A phenylalanine on a loop marks one end of the binding site on this target, a bacterial hydrogenase maturation protease. The site stretches from there to helices bearing leucines, a methionine and charged side chains.

Target sequence: MDFTAAHTAPYAHPAPEARAKRVVVLALGNDILCDDGVGLFAARALRERYGDRAEIIETGEAGLALLELLEGYDAALILDATVTGKHPVGTVLEFAPEDFAVVRAPSPHYAGLPEVLDLARRMHLDFPRQIVILALEVEDPFTVREGLTPATAAAFPRFVAEAERRLQELLTSAKEA

Starting binder, with two helices: RRRRRRRASDAAEAMYLAKAAVSELSNELLKEFLEELDSDDEFSDQDTAKKALHELIQEFRRESKEIILQFLLNQ

The predicted pose of the binder on its target:
Amino acid sequence: MDFTAAHTAPYAHPAPEARAKRVVVLALGNDILCDDGVGLFAARALRERYGDRAEIIETGEAGLALLELLEGYDAALILDATVTGKHPVGTVLEFAPEDFAVVRAPSPHYAGLPEVLDLARRMHLDFPRQIVILALEVEDPFTVREGLTPATAAAFPRFVAEAERRLQELLTSAKEA
Amino acid sequence: RRRRRRRASDAAEAMYLAKAAVSELSNELLKEFLEELDSDDEFSDQDTAKKALHELIQEFRRESKEIILQFLLNQ
């Protein structure tokens, strides 16, 4: 193989067509904003067992910046916190980007993701064809404080288990989109 | 007086508004770029469009950090 395992590189490489599937876990949020760190904590929990099979990235960025973070991968698992007000704290919500195509998402972390994907397609970017968003309904992602609220912490093991299940599915599914 | 508002709720509201402003900025820049991409006059080739996109993303990153900083400084 004359190409690197580019999923661990800090910069984009051309994706070899016959290479192993490249999977990224992209955790969104800030761990100094209470429950907003839950995706980051879940990514850290996954890194011990999956860090050699998937690139695991933690970021406080959102919106257009996600385009450069996702470029070069075949599949992405996005981990995030949400406060919809429509579900009990600890509910694990799963989305695909298509779920937001006709509905304006109130969440600031991935609002506009369908438009980012449309841009990626129009520009013919090397961009994931499989994207799963897993969001935990949390109690407080706004207070400047490290650590999870007790209610969110109680749900954390289940959130990690769901994230692991989806990651395993992405790692084993068909490589070409 | 706002005694029950002096705990973390003011900071939480400020951070929510900062994140909403970043989301709105992202949507505005994305919309403008898509409109330019649909125009036959603006981008003559793919490399030029990709460079403009990269510059737009760097502008977004810079402005997003400024938005967050402004809300933090107002705490």
């Amino acid at each position: 193989m004359d190409f690197t395992a580019a999923h661990t590189a800090p910069y984009a490489h051309p994706a070899p067509e016959a290479r192993a599937k490249r999977v990224v876990v992209l955790a969104l949020g800030n761990d100094i904003l209470c429950d907003d760190g839950v995706g980051l904590f879940a990514a850290r929990a996954l890194r011990e067992r999956y860090g050699d099979r998937a690139e695991i990235i933690e970021t406080g960025e959102a919106g257009l910046a996600l385009l450069e973070l996702l470029e070069g991968y075949d599949a992405a698992l996005i981990l995030d916190a949400t406060v919809t007000g429509k579900h009990p704290v600890g509910t694990v919500l799963e989305f695909a980007p298509e779920d937001f195509a006709v509905v304006r998402a109130p969440s600031p972390h991935y609002a506009g993701l369908p438009e980012v994907l449309d841009l990626a397609r129009r520009m013919h970017l090397d961009f994931p064809r499989q994207i799963v968003i897993l969001a935990l309904e949390v109690e407080d992602p706004f207070t400047v404080r490290e650590g999870l609220t007790p209610a969110t912490a109680a749900a954390f093991p289940r959130f990690v288990a769901e994230a692991e299940r989806r990651l395993q599915e992405l790692l084993t599914s068909a490589k070409e989109a | 007086r706002r005694r029950r508002r002096r705990r973390a709720s003011d900071a939480a509201e400020a951070m929510y508004l900062a994140k909403a402003a970043v989301s709105e900025l992202s949507n505005e820049l994305l919309k403008e770029f898509l409109e330019e991409l649909d125009s036959d006059d603006e981008f003559s080739d793919q490399d030029t469009a990709k460079k403009a996109l990269h510059e737009l993303i760097q502008e977004f990153r810079r402005e997003s950090k400024e938005i967050i900083l402004q809300f933090l400084l107002n705490q």

All structures and binding effects here are computed estimates that experiments would have to confirm. Each step makes substitutions in the working design, the best binder so far, and is compared with it.

## Step 1: Positions 23 and 53

Problem: Binder S23 grazes target P108 and A111, while L53 packs against target L67, L119 and M123. What does S23L+L53Y do?

Solution: Predicted affinity decreases sharply. L23 finds no steady partner. Y53 adds target L125, but binder Q46, H54 and Q58 lose their hydrogen bonds. The ring may crowd the interface, though S23L could also contribute.

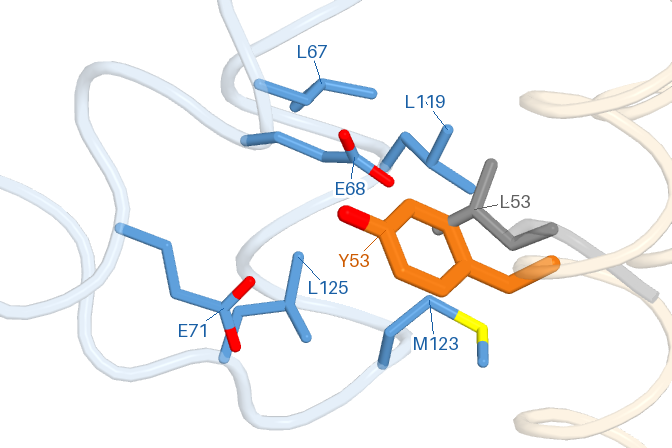
L53Y near target L67, L119, M123 and L125, with the old side chain gray, the new one orange and target residues blue. Throughout, dashed lines are the polar contacts of just the one model drawn; the discussion ignores those that don't recur across predictions.

## Step 2: Position 57

Problem: Binder I57 rests on target L67 and E68. How does the smaller I57V fare?

Solution: It is predicted to be neutral. V57 touches only E68, so the L67 contact seems dispensable.

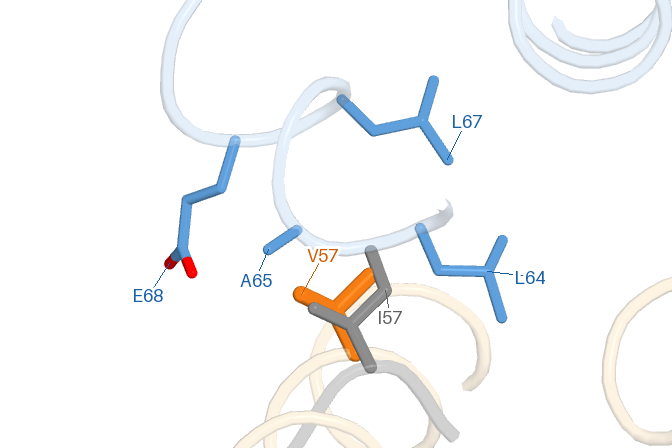
I57V beside target L67 and E68.

## Step 3: Positions 19 and 29

Problem: Binder K19 forms a salt bridge with target D36, packs against P108 and hydrogen-bonds to H109. Binder L29 touches target L64. What follows from K19Q+L29V?

Solution: Predicted affinity holds steady. Q19 retains only P108, and V29 still reaches L64. The lysine's polar contacts appear nonessential here.

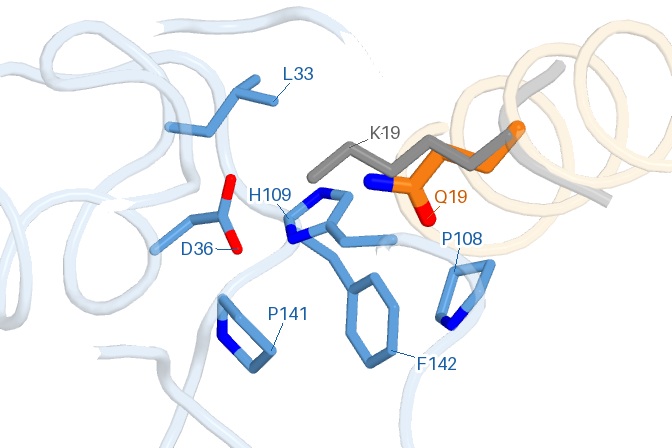
K19Q near target D36, P108 and H109.

## Step 4: Positions 8 and 16

Problem: Binder A8 has no steady partner, and Y16 lies against target F142. What about A8R+Y16F?

Solution: The pair is computed to make little difference. F16 keeps the F142 contact, suggesting the hydroxyl is unnecessary. R8 lands near the like-charged target R145.

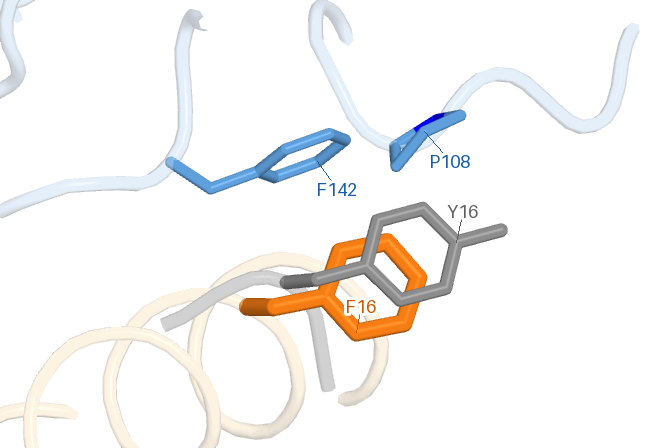
Y16F with target P108 and F142.

## Step 5: Positions 15 and 54

Problem: Binder M15 touches target L33, and H54 hydrogen-bonds to target E68. How does M15F+H54Y compare?

Solution: It is predicted to bind more weakly. F15 stays on L33, while Y54 bonds to target E71 instead. Binder L37 and A49 leave target M123, and I57 leaves E68. This loosening may explain the loss, but neither substitution is tested alone.

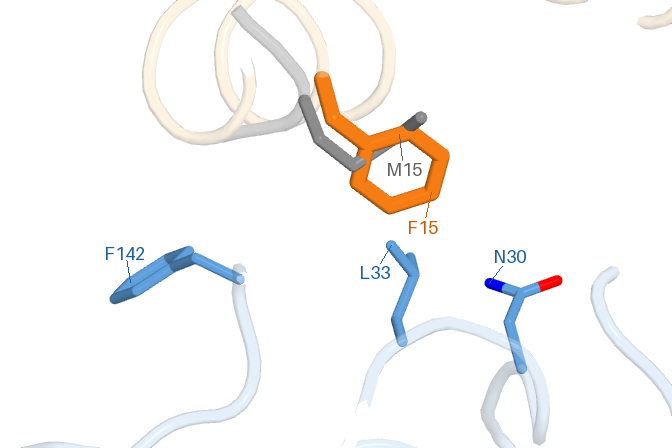
M15F near target L33 and F142.

## Step 6: Positions 30 and 53

Problem: Binder L30 contacts target L64, E115 and L119, while L53 contacts target L67, L119 and M123. What is the effect of L30G+L53M?

Solution: Predicted binding is essentially unchanged. G30 only brushes L64, and M53 trades L67 for target L125. Binder K50 gains a salt bridge to target E71. Flexible methionine plausibly fits where leucine did, although opposing effects could cancel.

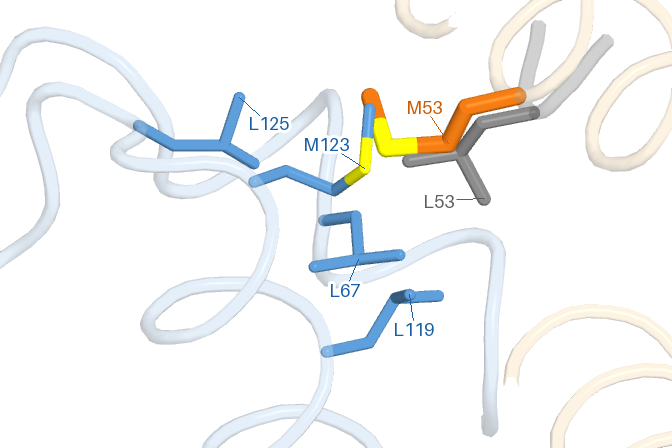
L53M among target L67, L119, M123 and L125.

## Step 7: Positions 33 and 46

Problem: Binder F33 sits on target L119, and Q46 hydrogen-bonds to the backbone of target M123. What does F33M+Q46E do?

Solution: It is predicted to diminish binding. M33 reaches both L119 and M123, while E46 loses the bond and grazes target H124. Either the missing ring or the missing bond could matter.

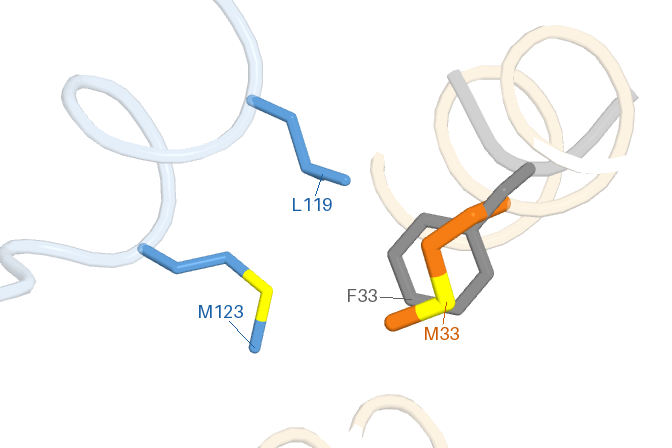
F33M beside target L119 and M123.

## Step 8: Position 57

Problem: Binder I57 packs against target L67 and E68. How does its isomer, I57L, fare?

Solution: It is computed to be highly unfavorable. L57 adds target L64, but binder L53 leaves target L119, and H54 and Q58 lose their bonds to E68. Isoleucine and valine both branch next to the backbone, so leucine's different shape may displace its neighbors.

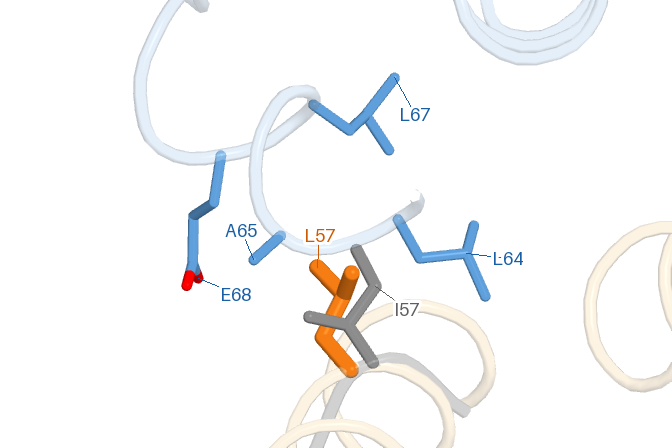
I57L with target L64, L67 and E68.

## Step 9: Position 46

Problem: Binder Q46 bonds to the target's M123 backbone. What happens with Q46E alone?

Solution: The substitution is predicted to be neutral. E46 packs against target H124 and hydrogen-bonds to it, perhaps compensating. This implicates F33M in step 7, alone or in combination.

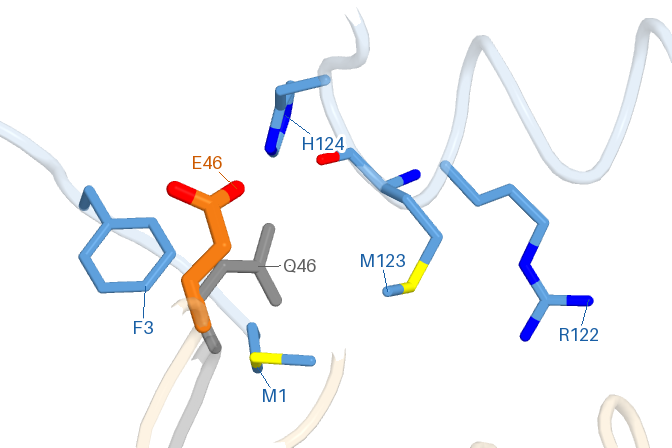
Q46E near target M123 and H124.

## Step 10: Positions 33 and 61

Problem: Binder F33 covers target L119, and R61 forms salt bridges with target E61 and E68. What comes of F33Q+R61Q?

Solution: Predicted affinity decreases steeply. No reliable pose emerges, so new contacts cannot be read. Removing a hydrophobic ring and a complementary charge together may cost too much.

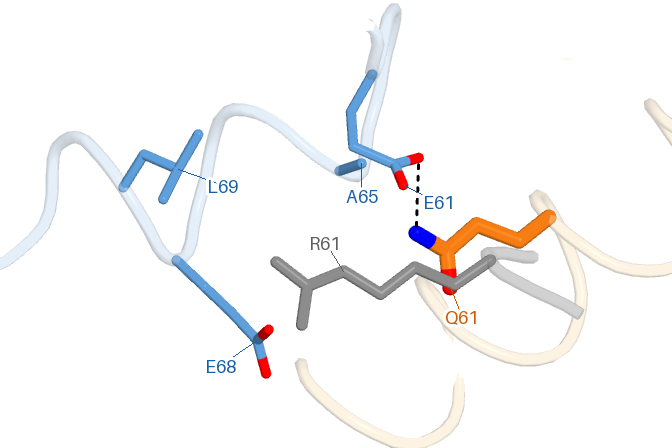
R61Q with target E61 and E68.

## Step 11: Positions 37 and 38

Problem: Binder L37 lies against target R122 and M123, and D38 forms a salt bridge with R122. How does L37Q+D38L compare?

Solution: It is computed to be unfavorable. Q37 has no steady partner, and L38 hardly reaches R122. Binder D41 and F43 take over similar contacts in a shifted pose, apparently without making up the loss.

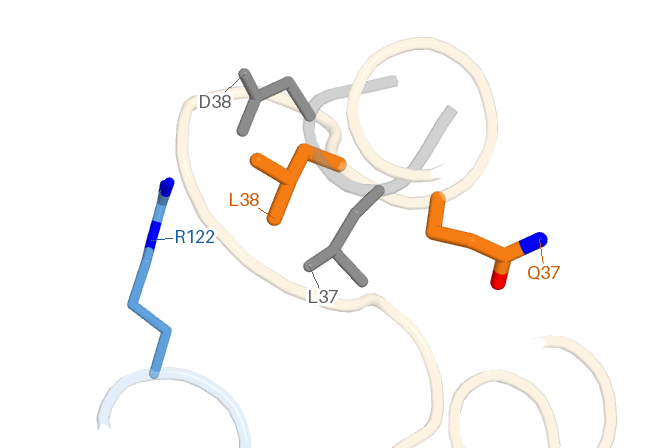
L37Q+D38L near target R122, with the old binder laid onto the new pose.

## Step 12: Positions 15 and 19

Problem: Binder M15 touches target L33, while K19 meets target D36, P108 and H109. What does M15Y+K19R do?

Solution: It is predicted to bind more tightly and becomes the working design. Y15 spans L33 and target F142, and R19 keeps the D36 salt bridge while packing against P108 and H109. Binder F71 and L72 also settle onto L33, with L72 reaching target I32. Broader hydrophobic coverage is a likely reason, with credit belonging to the pair.

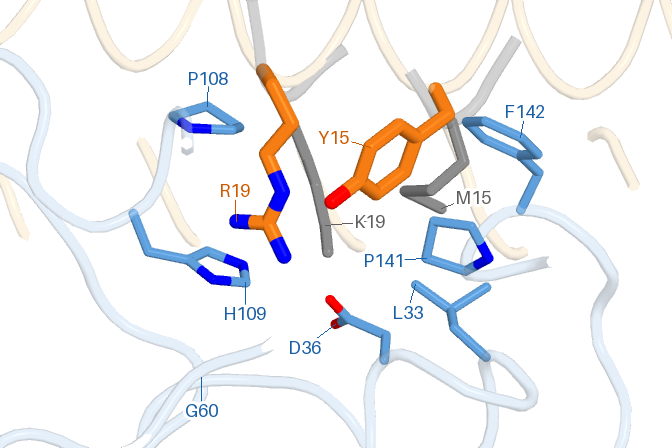
M15Y+K19R among target L33, D36, P108, H109 and F142.

## Step 13: Position 53

Problem: Binder L53 contacts target L67, L119 and M123. What is the effect of L53V?

Solution: It is predicted to be strongly deleterious. V53 retains only M123, which binder F33 no longer touches. Valine is probably too short to span a patch that leucine and methionine can cover.

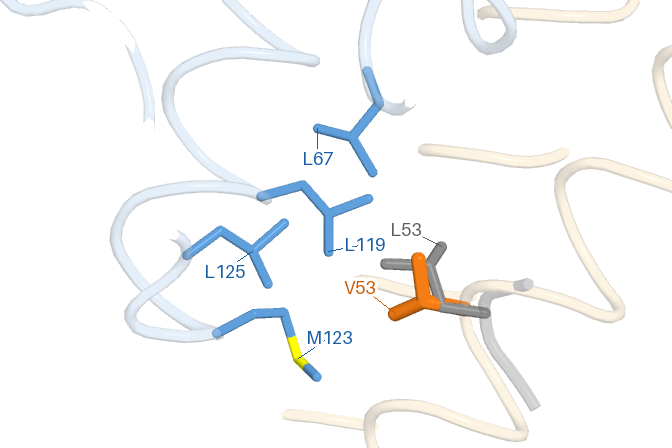
L53V among target L67, L119 and M123.

## Step 14: Positions 15 and 61

Problem: Binder Y15 packs against target L33 and F142, and R61 pairs with target E61 and E68. What follows from Y15W+R61M?

Solution: Predicted affinity decreases. W15 leaves L33, packs against F142 and target P141, and bonds to the P141 backbone. M61 touches E61 and target A65 but cannot form salt bridges. Either change could be responsible.

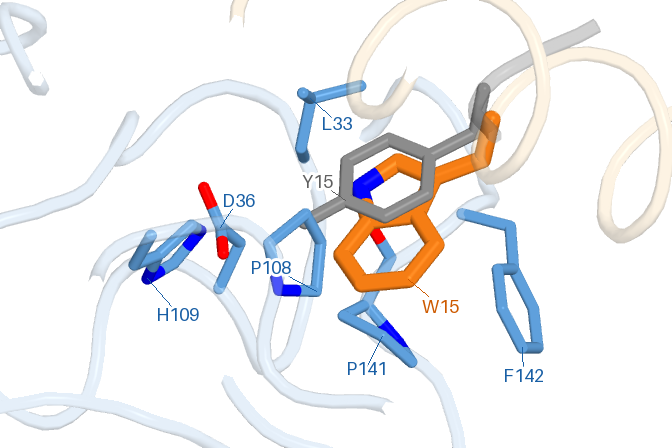
Y15W near target L33, P141 and F142.

## Step 15: Positions 26 and 60

Problem: Binder S26 hydrogen-bonds to the backbone of target L64, and F60 covers target A62 through A65. How does S26N+F60E fare?

Solution: It is predicted to bind far more weakly. Both new residues bond to the L64 backbone, and N26 touches target G63, but E60 packs only against L64. Placing a charge where a ring covered nonpolar surface is the likelier cause, though it is not isolated.

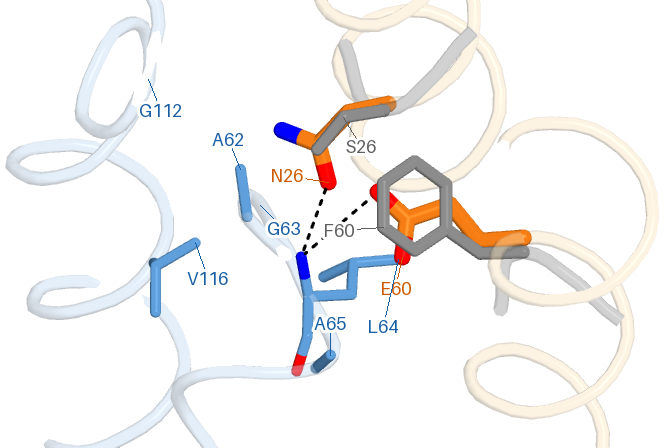
S26N+F60E beside target A62, G63, L64 and A65.

## Step 16: Position 8

Problem: Binder A8 makes no lasting target contact. What does A8K do?

Solution: Predicted affinity stays level. K8 reaches target F142 as binder Y16 lets go of it, apparently an even exchange.

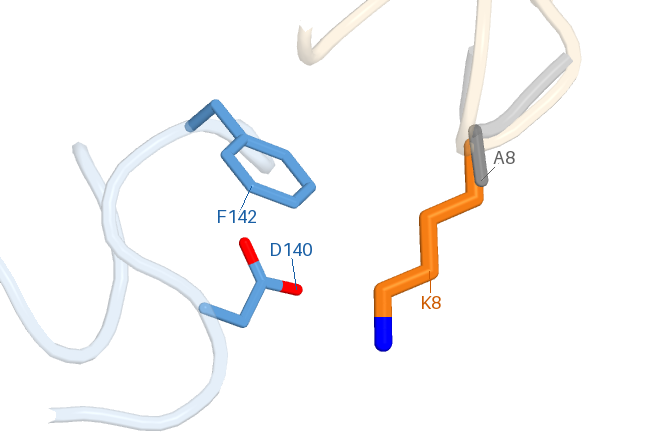
A8K near target D140 and F142.

## Step 17: Position 30

Problem: Binder L30 now touches target L64, E115 and V116. What happens with L30G alone?

Solution: It is predicted to boost binding and joins the working design. G30 only skims L64, while binder L34 gains contact with target L119. Removing bulk may let the helix settle, though the contacts do not fully explain the gain. The neutral result in step 6 included L53M and preceded M15Y+K19R.

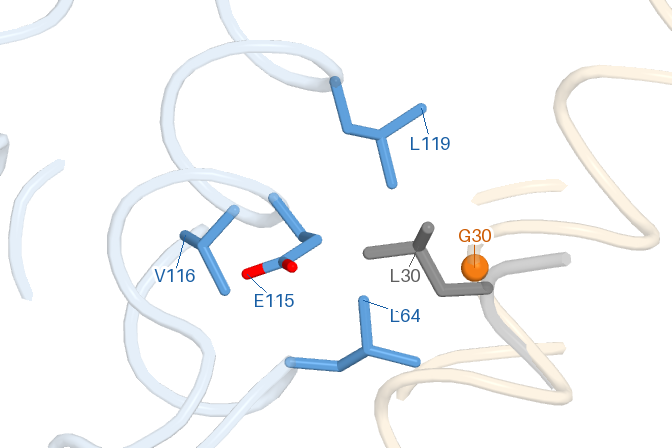
L30G near target L64, E115, V116 and L119.

## What the predictions favor

The best design carries M15Y+K19R+L30G. It has a confidently modelled interface and is predicted to bind more tightly than the starting binder.

Final sequence: RRRRRRRASDAAEAYYLARAAVSELSNELGKEFLEELDSDDEFSDQDTAKKALHELIQEFRRESKEIILQFLLNQ

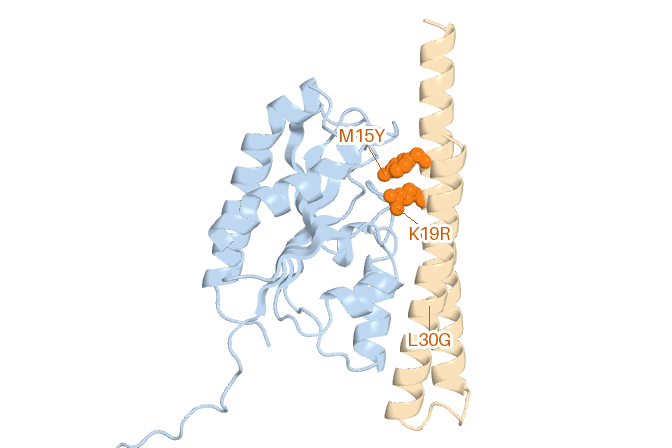
The final complex, with the target pale blue, the binder pale orange and side chains that differ from the start as orange spheres.

Around target L33, D36 and F142, the predictions favor binder Y15 together with R19. In the final model, tyrosine both covers nonpolar surface and hydrogen-bonds to D36.

Against the target's helices, they favor closely fitted hydrophobic side chains: leucine or perhaps methionine at binder position 53, isoleucine or valine at 57, and glycine at 30. Combined substitutions also support keeping binder F33, L37 and F60, along with D38 opposite target R122 and R61 opposite target E61 and E68. Binder positions 8, 16, 29 and 46 tolerate the alternatives tried.

The clearest things to avoid are valine at binder position 53 and leucine at 57. Tyrosine at 53, polar replacements for F33 or F60, and losing the charge at 61 also accompany weaker predicted binding, though only in pairs.